Interviewer: The target is a STAS/SEC14 domain-containing protein from an Anaerolineae bacterium: MFETLPESTENCIGFKVSGKVTAQDYEDLVPKLDEAIARYGKINLLVVFGDFEGWDGLDAAKADFAFGTHGYRQVEKAAFVGDKKWQEWMVKIMAPFTRHTEERFFGPDEMEAAWQWVLGQ

The starting design is a 63-residue minibinder: NNLSPATRERVERFARRYPKPGEIVGLVQEFAEQGPTDEEVDKLLDHAEALAEVLIEEDEAAQ

Computed backbone of the complex, before any changes:
Amino acid sequence: MFETLPESTENCIGFKVSGKVTAQDYEDLVPKLDEAIARYGKINLLVVFGDFEGWDGLDAAKADFAFGTHGYRQVEKAAFVGDKKWQEWMVKIMAPFTRHTEERFFGPDEMEAAWQWVLGQ
Amino acid sequence: NNLSPATRERVERFARRYPKPGEIVGLVQEFAEQGPTDEEVDKLLDHAEALAEVLIEEDEAAQ
Repeated sequence: MFETLPESTENCIGFKVSGKVTAQDYEDLVPKLDEAIARYGKINLLVVFGDFEGWDGLDAAKADFAFGTHGYRQVEKAAFVGDKKWQEWMVKIMAPFTRHTEERFFGPDEMEAAWQWVLGQ
Repeated sequence: NNLSPATRERVERFARRYPKPGEIVGLVQEFAEQGPTDEEVDKLLDHAEALAEVLIEEDEAAQ
């Protein structure tokens, strides 16, 4: 499940990831990002890993990969905030395939730094 | 490392099944050597296997 964070701006969108993520979750998120990209040309993302349990099947994992590599070349920065080492390494594994986006992993106590980074501050 | 034999075999099986790109295998093996739990390795492998399958499908579509 994706939940939009209240700190989001029109071109810097934060969301929390919890539970098992489905392909439908990406279908619900994509229109919001498309609208922001249409208005601003490029956007930034901030992703918080809550009680994230992975993907609900291979279709969800395929949707995640397409989202990060082929569908959203207009994302300049993506910050990932989490407290699990496997989440950090998951981001590290994806980095060679998301070269259009600058990506950084932040610990759970680094939320303010993550927002400052994606806001360009 | 303290991985169970089953988890170690899963890592080895991943490396044999998805030898390319070698960067993914290398990163999975590196993580497995840092003393993670079986669950942490399983979580990373679920992701790495899905990524590897997507890359195979992309390579086949590009042929």

How does it sit?

Designer: Every structure and binding outcome here is computed by a prediction model, not measured. The binder's second and third helices cover a largely hydrophobic surface. From helix 2, Ile24, Leu27, Glu30 and Phe31 lie along the target's Lys85, Trp86, Trp89, Ile93 and Phe97. From helix 3, Leu44, His47, Leu51, Val54 and Leu55 cover a patch including target Trp55, Phe65, Met90 and Met94. Binder Glu57 forms a salt bridge with target Lys62.

Interviewer: Call the best design so far the parent. Is binding preserved, improved or reduced following F31W/H47M in the binder?

Designer: Greatly reduced, in the prediction. In the parent, Phe31 rests against target Lys85, Trp86 and Trp89, and His47 against target Trp55, Met90 and Met94. The mutant cannot be placed reliably. The larger ring at 31 may crowd the tryptophans, but either replacement could be responsible.

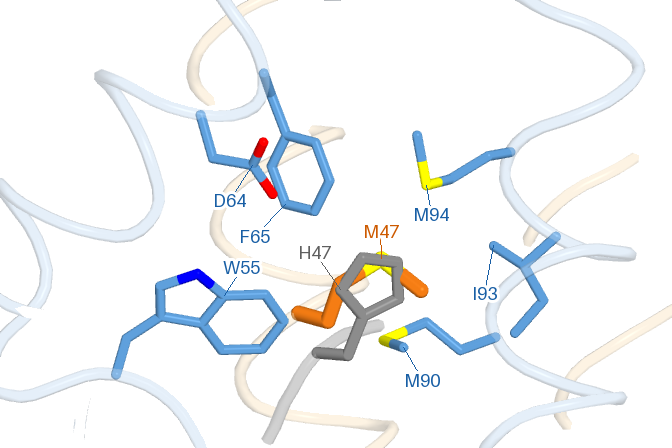
H47M near target Trp55, Met90 and Met94, with the old side chain gray, the new one orange and target residues blue. These views use one predicted model apiece and draw its polar contacts as dashes; only those that persist from model to model count as bonds in the text.

Interviewer: How would F31W/E40Q change the interaction?

Designer: It would be expected to weaken it severely. Binder Glu40, which touches target Trp86 from helix 3, loses its charge, and again no dependable arrangement emerges. Suspicion falls on the shared F31W, though it never appears alone.

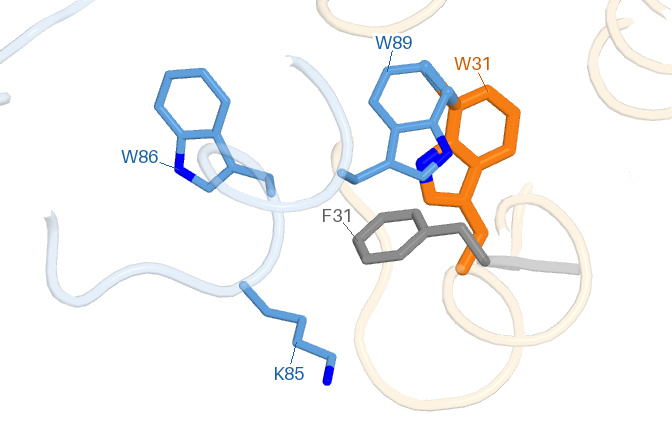
F31W beside target Lys85, Trp86 and Trp89.

Interviewer: Can I24W/K43I be regarded as beneficial for engaging the target?

Designer: No, it is predicted to be highly detrimental. The parent's Ile24 meets target Ile93 and Phe97, while its Lys43 lies against target Trp86. Tryptophan may be too bulky, or branched isoleucine a poor substitute for flexible lysine, but the modelled complex is too uncertain to tell.

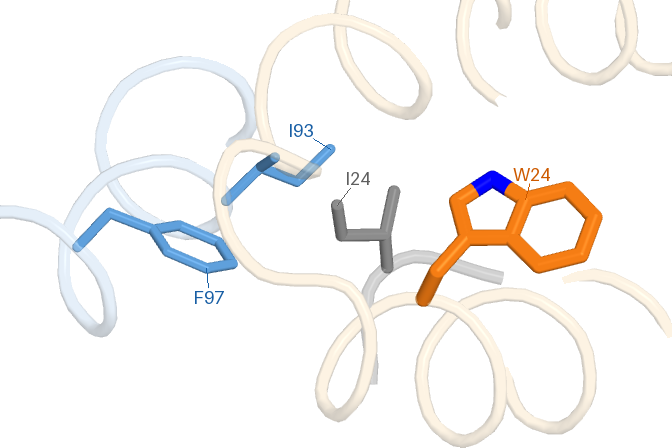
I24W, with the mutant laid onto the parent's pose, near target Ile93 and Phe97.

Interviewer: What is the expected outcome of E30I/K43F relative to the parent?

Designer: Likely much impaired. Binder Glu30 and Lys43 lean on target Trp89 and Trp86, respectively. Such side chains can lay their carbons against a ring while keeping their charges in water. The hydrophobic replacements give no trustworthy pose, so perhaps that dual character matters.

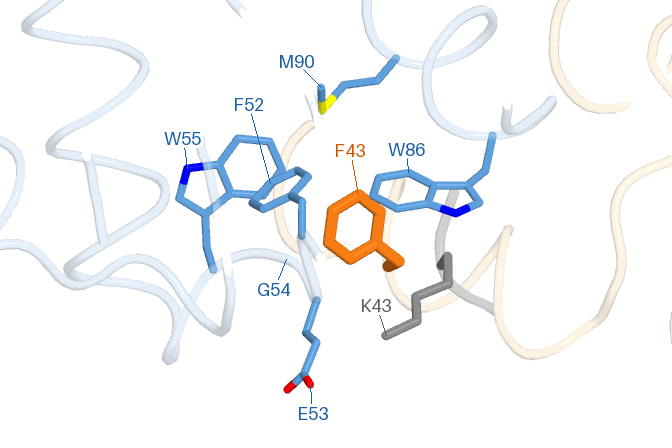
K43F near target Trp55, Trp86 and Met90.

Interviewer: Does I24W/F31Y preserve, improve or reduce binding?

Designer: It sharply reduces predicted binding. Both replacements enlarge helix 2 side chains, one facing target Ile93 and Phe97, the other target Trp86 and Trp89. Crowding is plausible, although there is no reliable complex to inspect.

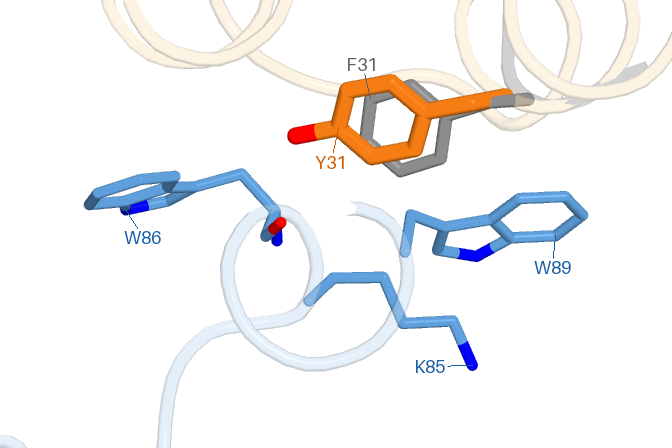
F31Y beside target Lys85, Trp86 and Trp89.

Interviewer: What would P21I/L44I do to the interaction?

Designer: It would weaken it, according to the model. The binder's loop residue Pro21 only grazes target Phe97, and isoleucine there finds no lasting contact. Binder Ile44 keeps leucine's partners, target Trp89, Met90 and Ile93, and adds Trp86. Binder His47 also gains a hydrogen bond to target Asp64. However, binder Ile24 loses target Ile93, and binder Leu27 loses target Trp89, suggesting that helix 3 gains at the expense of helix 2.

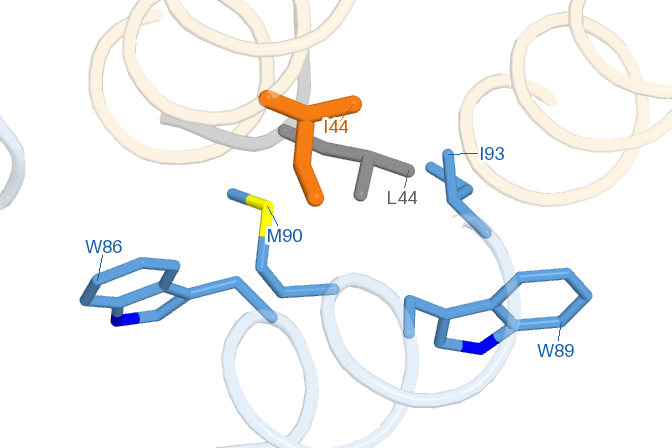
L44I among target Trp86, Trp89, Met90 and Ile93.

Interviewer: Is H47Y/E58Q beneficial?

Designer: No, it is predicted to be inconsequential. Binder Tyr47 keeps target Trp55 and Met90 and exchanges Met94 for Ile93, while binder Leu51 also loses Met94. Binder Gln58 touches target Phe65 as glutamate does, so that contact seems not to need a charge. The parent remains the starting design.

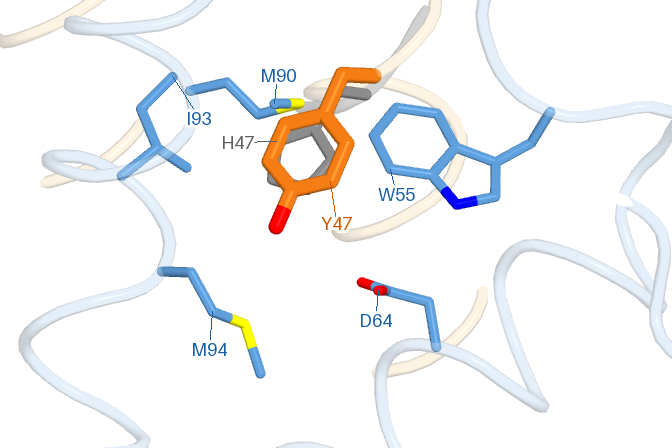
H47Y near target Trp55, Met90, Ile93 and Met94.

Interviewer: How is K43M/H47L expected to compare with the parent?

Designer: Binding is likely impaired. Binder Met43 retains target Trp86 and adds Glu53, binder Leu47 keeps histidine's partners, and binder Ala50 now meets target Ala61 and Lys62. These contacts don't explain the decline.

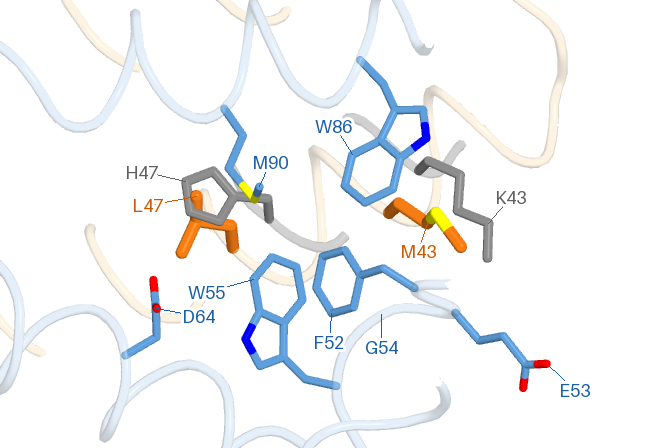
K43M/H47L near target Glu53, Trp55, Trp86 and Met90.

Interviewer: Is binding preserved, improved or reduced following L27F/E58A?

Designer: Reduced, as modelled. Binder Phe27 reaches the same target residues as leucine, Trp89 and Ile93, while binder Ala58 no longer holds target Phe65. Uncovering that ring may be the cost, though the added bulk at 27 could contribute.

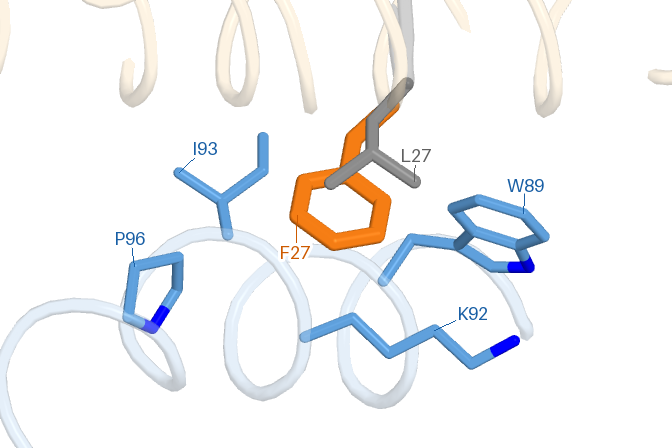
L27F near target Trp89, Lys92, Ile93 and Pro96.

Interviewer: How would H47D/A50L change the interaction?

Designer: It would be expected to strengthen it. Binder Asp47 keeps target Trp55 and Met90, trades Met94 for Gly54, and hydrogen-bonds to the Trp55 backbone. One helical turn along, Ala50 only brushes target Leu58 and Ala61, whereas leucine settles against target Trp55, Gly57 and Leu58. Binder Leu51 loses target Phe97.

A loop can expose backbone groups that suit a short hydrogen-bond acceptor like aspartate, and leucine supplies hydrophobic cover nearby. Together they probably secure this target loop, though their contributions cannot be separated. This mutant becomes the parent.

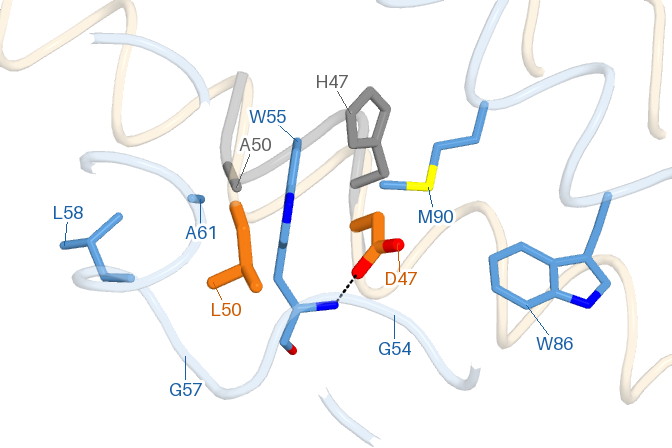
H47D/A50L beside target Gly54, Trp55, Gly57, Leu58 and Met90.

Interviewer: Can F31Y/L51K be considered beneficial?

Designer: No, the predicted effect is strongly detrimental. Binder Tyr31 adds a hydrogen bond to the backbone of target Trp86, and binder Lys51 forms a salt bridge with target Asp64. But position 51 gives up target Trp55 and Phe65, and binder Asp47 loses its backbone hydrogen bond. The new polar pairings may not repay the cost of putting a charge into a hydrophobic patch.

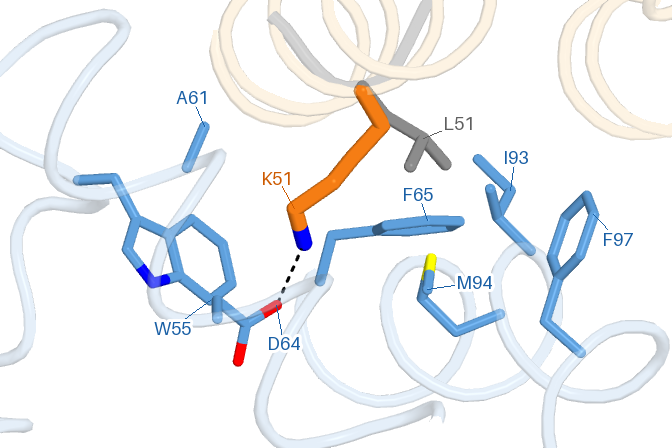
L51K among target Trp55, Asp64, Phe65 and Met94.

Interviewer: What outcome is expected for Q34L/L50W against the parent?

Designer: Likely far weaker binding. The parent's loop residue Gln34 touches target Trp89, and its Leu50 fits against target Trp55, Gly57 and Leu58. The mutant finds no convincing placement. Tryptophan may overfill the space at 50, but the loop replacement cannot be excluded.

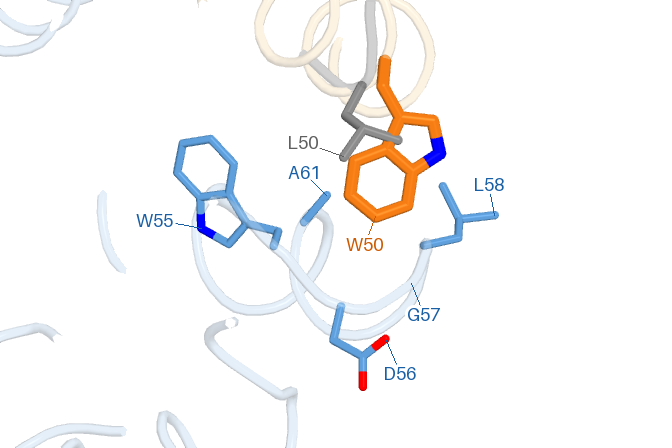
L50W beside target Trp55, Gly57 and Leu58.

Interviewer: Following E23H/L27K, is binding preserved, improved or reduced?

Designer: Improved, in the prediction. On helix 2, Glu23 scarcely reaches target Arg99, whereas histidine lies against target Pro96 and Phe97 and hydrogen-bonds to the Ile93 backbone. Binder Lys27 keeps target Trp89 and Ile93, presumably through its carbon chain, and binder Leu51 gains target Met90. A ring that can both pack and donate a hydrogen bond seems well suited here, although neither replacement is isolated. Both carry forward into the parent.

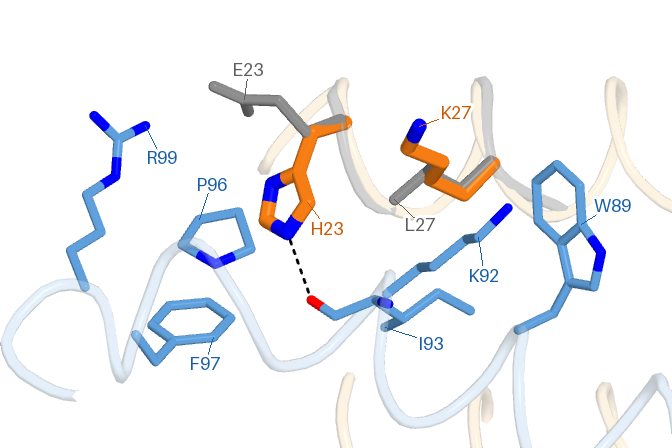
E23H/L27K near target Trp89, Ile93, Pro96 and Phe97.

Interviewer: How would P5R/I56V affect the interaction?

Designer: It likely wouldn't change it, by the model's account. Binder positions 5, in helix 1, and 56, in helix 3, make no persistent target contact before or after. Neither replacement is kept.

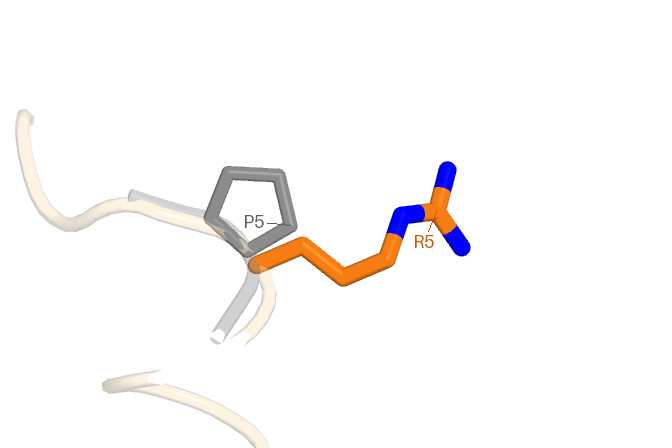
P5R, with no target residue close enough to be drawn.

Interviewer: Does V54L/L55F benefit engagement of the target?

Designer: No, it is computed to be detrimental. Binder Leu54 keeps target Lys62 and Phe65 but swaps Ala61 for Leu58. Binder Phe55 retains target Phe65 and Phe97, while binder Glu58 loses Phe65. The larger side chains may disturb the fit around that ring.

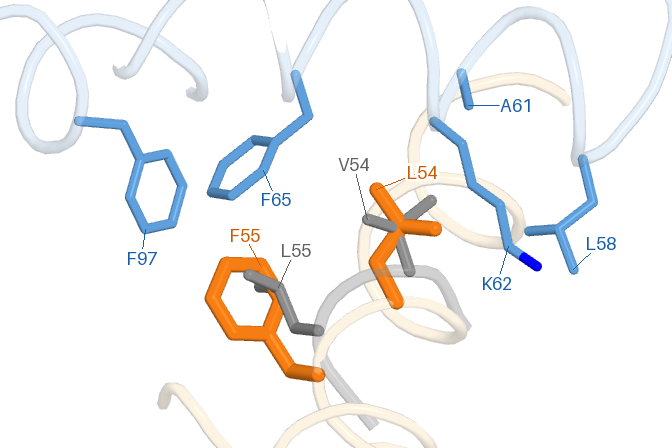
V54L/L55F near target Leu58, Lys62, Phe65 and Phe97.

Interviewer: What is expected of E40P/A48P relative to the parent?

Designer: Likely severely impaired binding. Binder Glu40 now only skims target Lys85 and Trp86, as binder Ala48 does target Met90, yet the mutant has no credible pose. Proline lacks the amide hydrogen a helix needs, so these replacements probably distort helix 3.

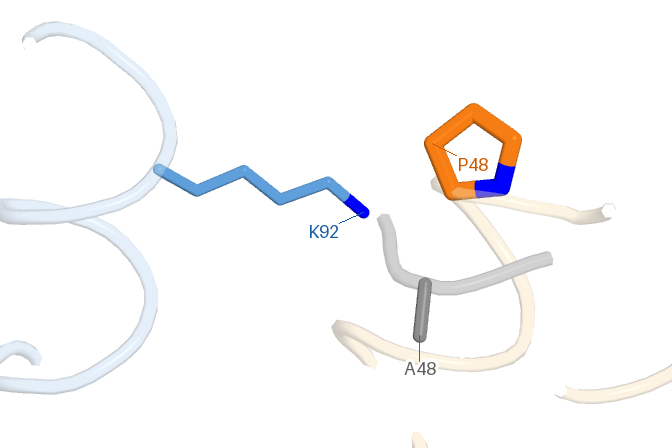
A48P with target Lys92.

Interviewer: Is binding preserved, improved or reduced with E30D/E57L?

Designer: Preserved, as predicted. Binder Asp30 still touches target Trp89. Binder Leu57 gives up the salt bridge to target Lys62 and meets target Leu58 instead, possibly an even exchange. The parent stays.

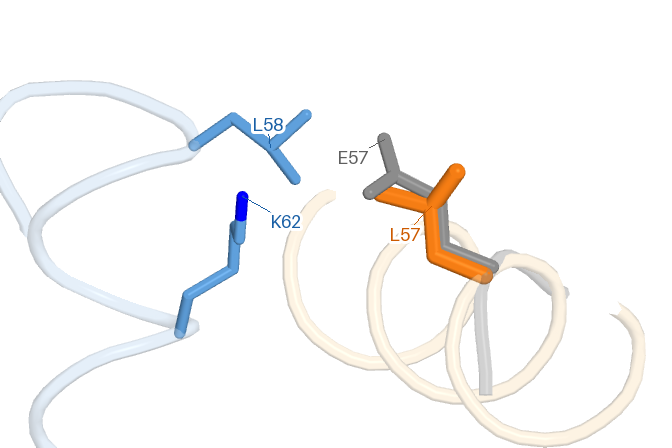
E57L near target Leu58 and Lys62.

Interviewer: Which design is best overall?

Designer: The one carrying E23H/L27K/H47D/A50L, with a confidently modelled interface and far better predicted binding than the start: NNLSPATRERVERFARRYPKPGHIVGKVQEFAEQGPTDEEVDKLLDDAELLAEVLIEEDEAAQ

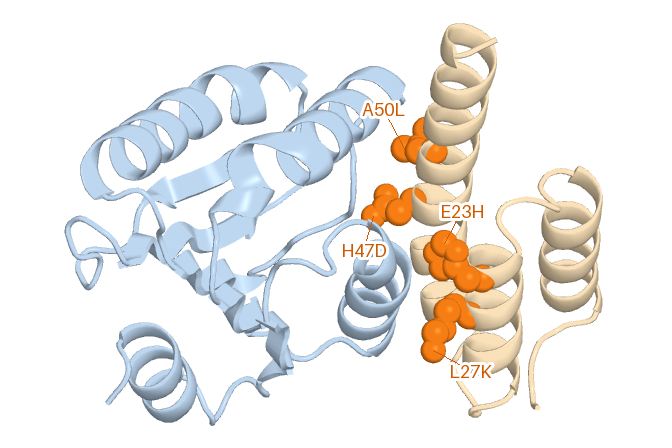
The whole final complex, with the target pale blue, the binder pale orange and side chains that differ from the start as orange spheres.

Interviewer: What does this target want from a binder?

Designer: The predictions favor a closely fitting hydrophobic center: binder Phe31 against target Trp86 and Trp89, and medium-sized aliphatic residues at binder positions 24, 44, 51, 54 and 55 across target Phe65, Met90, Ile93, Met94 and Phe97. Around it, they favor polar groups that reach the target's backbone, with packing alongside. Binder Asp47 and Leu50 do this at the target's Trp55 loop, and binder His23 and Lys27 near target Ile93. Position 58 appears to suit a long polar side chain, while 57 seems to accept either a salt bridge or hydrophobic contact.

Because the replacements come in pairs, individual warnings are inferences. Still, the predictions disfavor larger aromatics at binder positions 24, 27, 31 and 50, extra bulk at 54 and 55, hydrophobic substitutes for Lys43, lysine at 51 and proline within helix 3. Added contacts alone do not ensure better predicted binding, especially when they displace existing packing.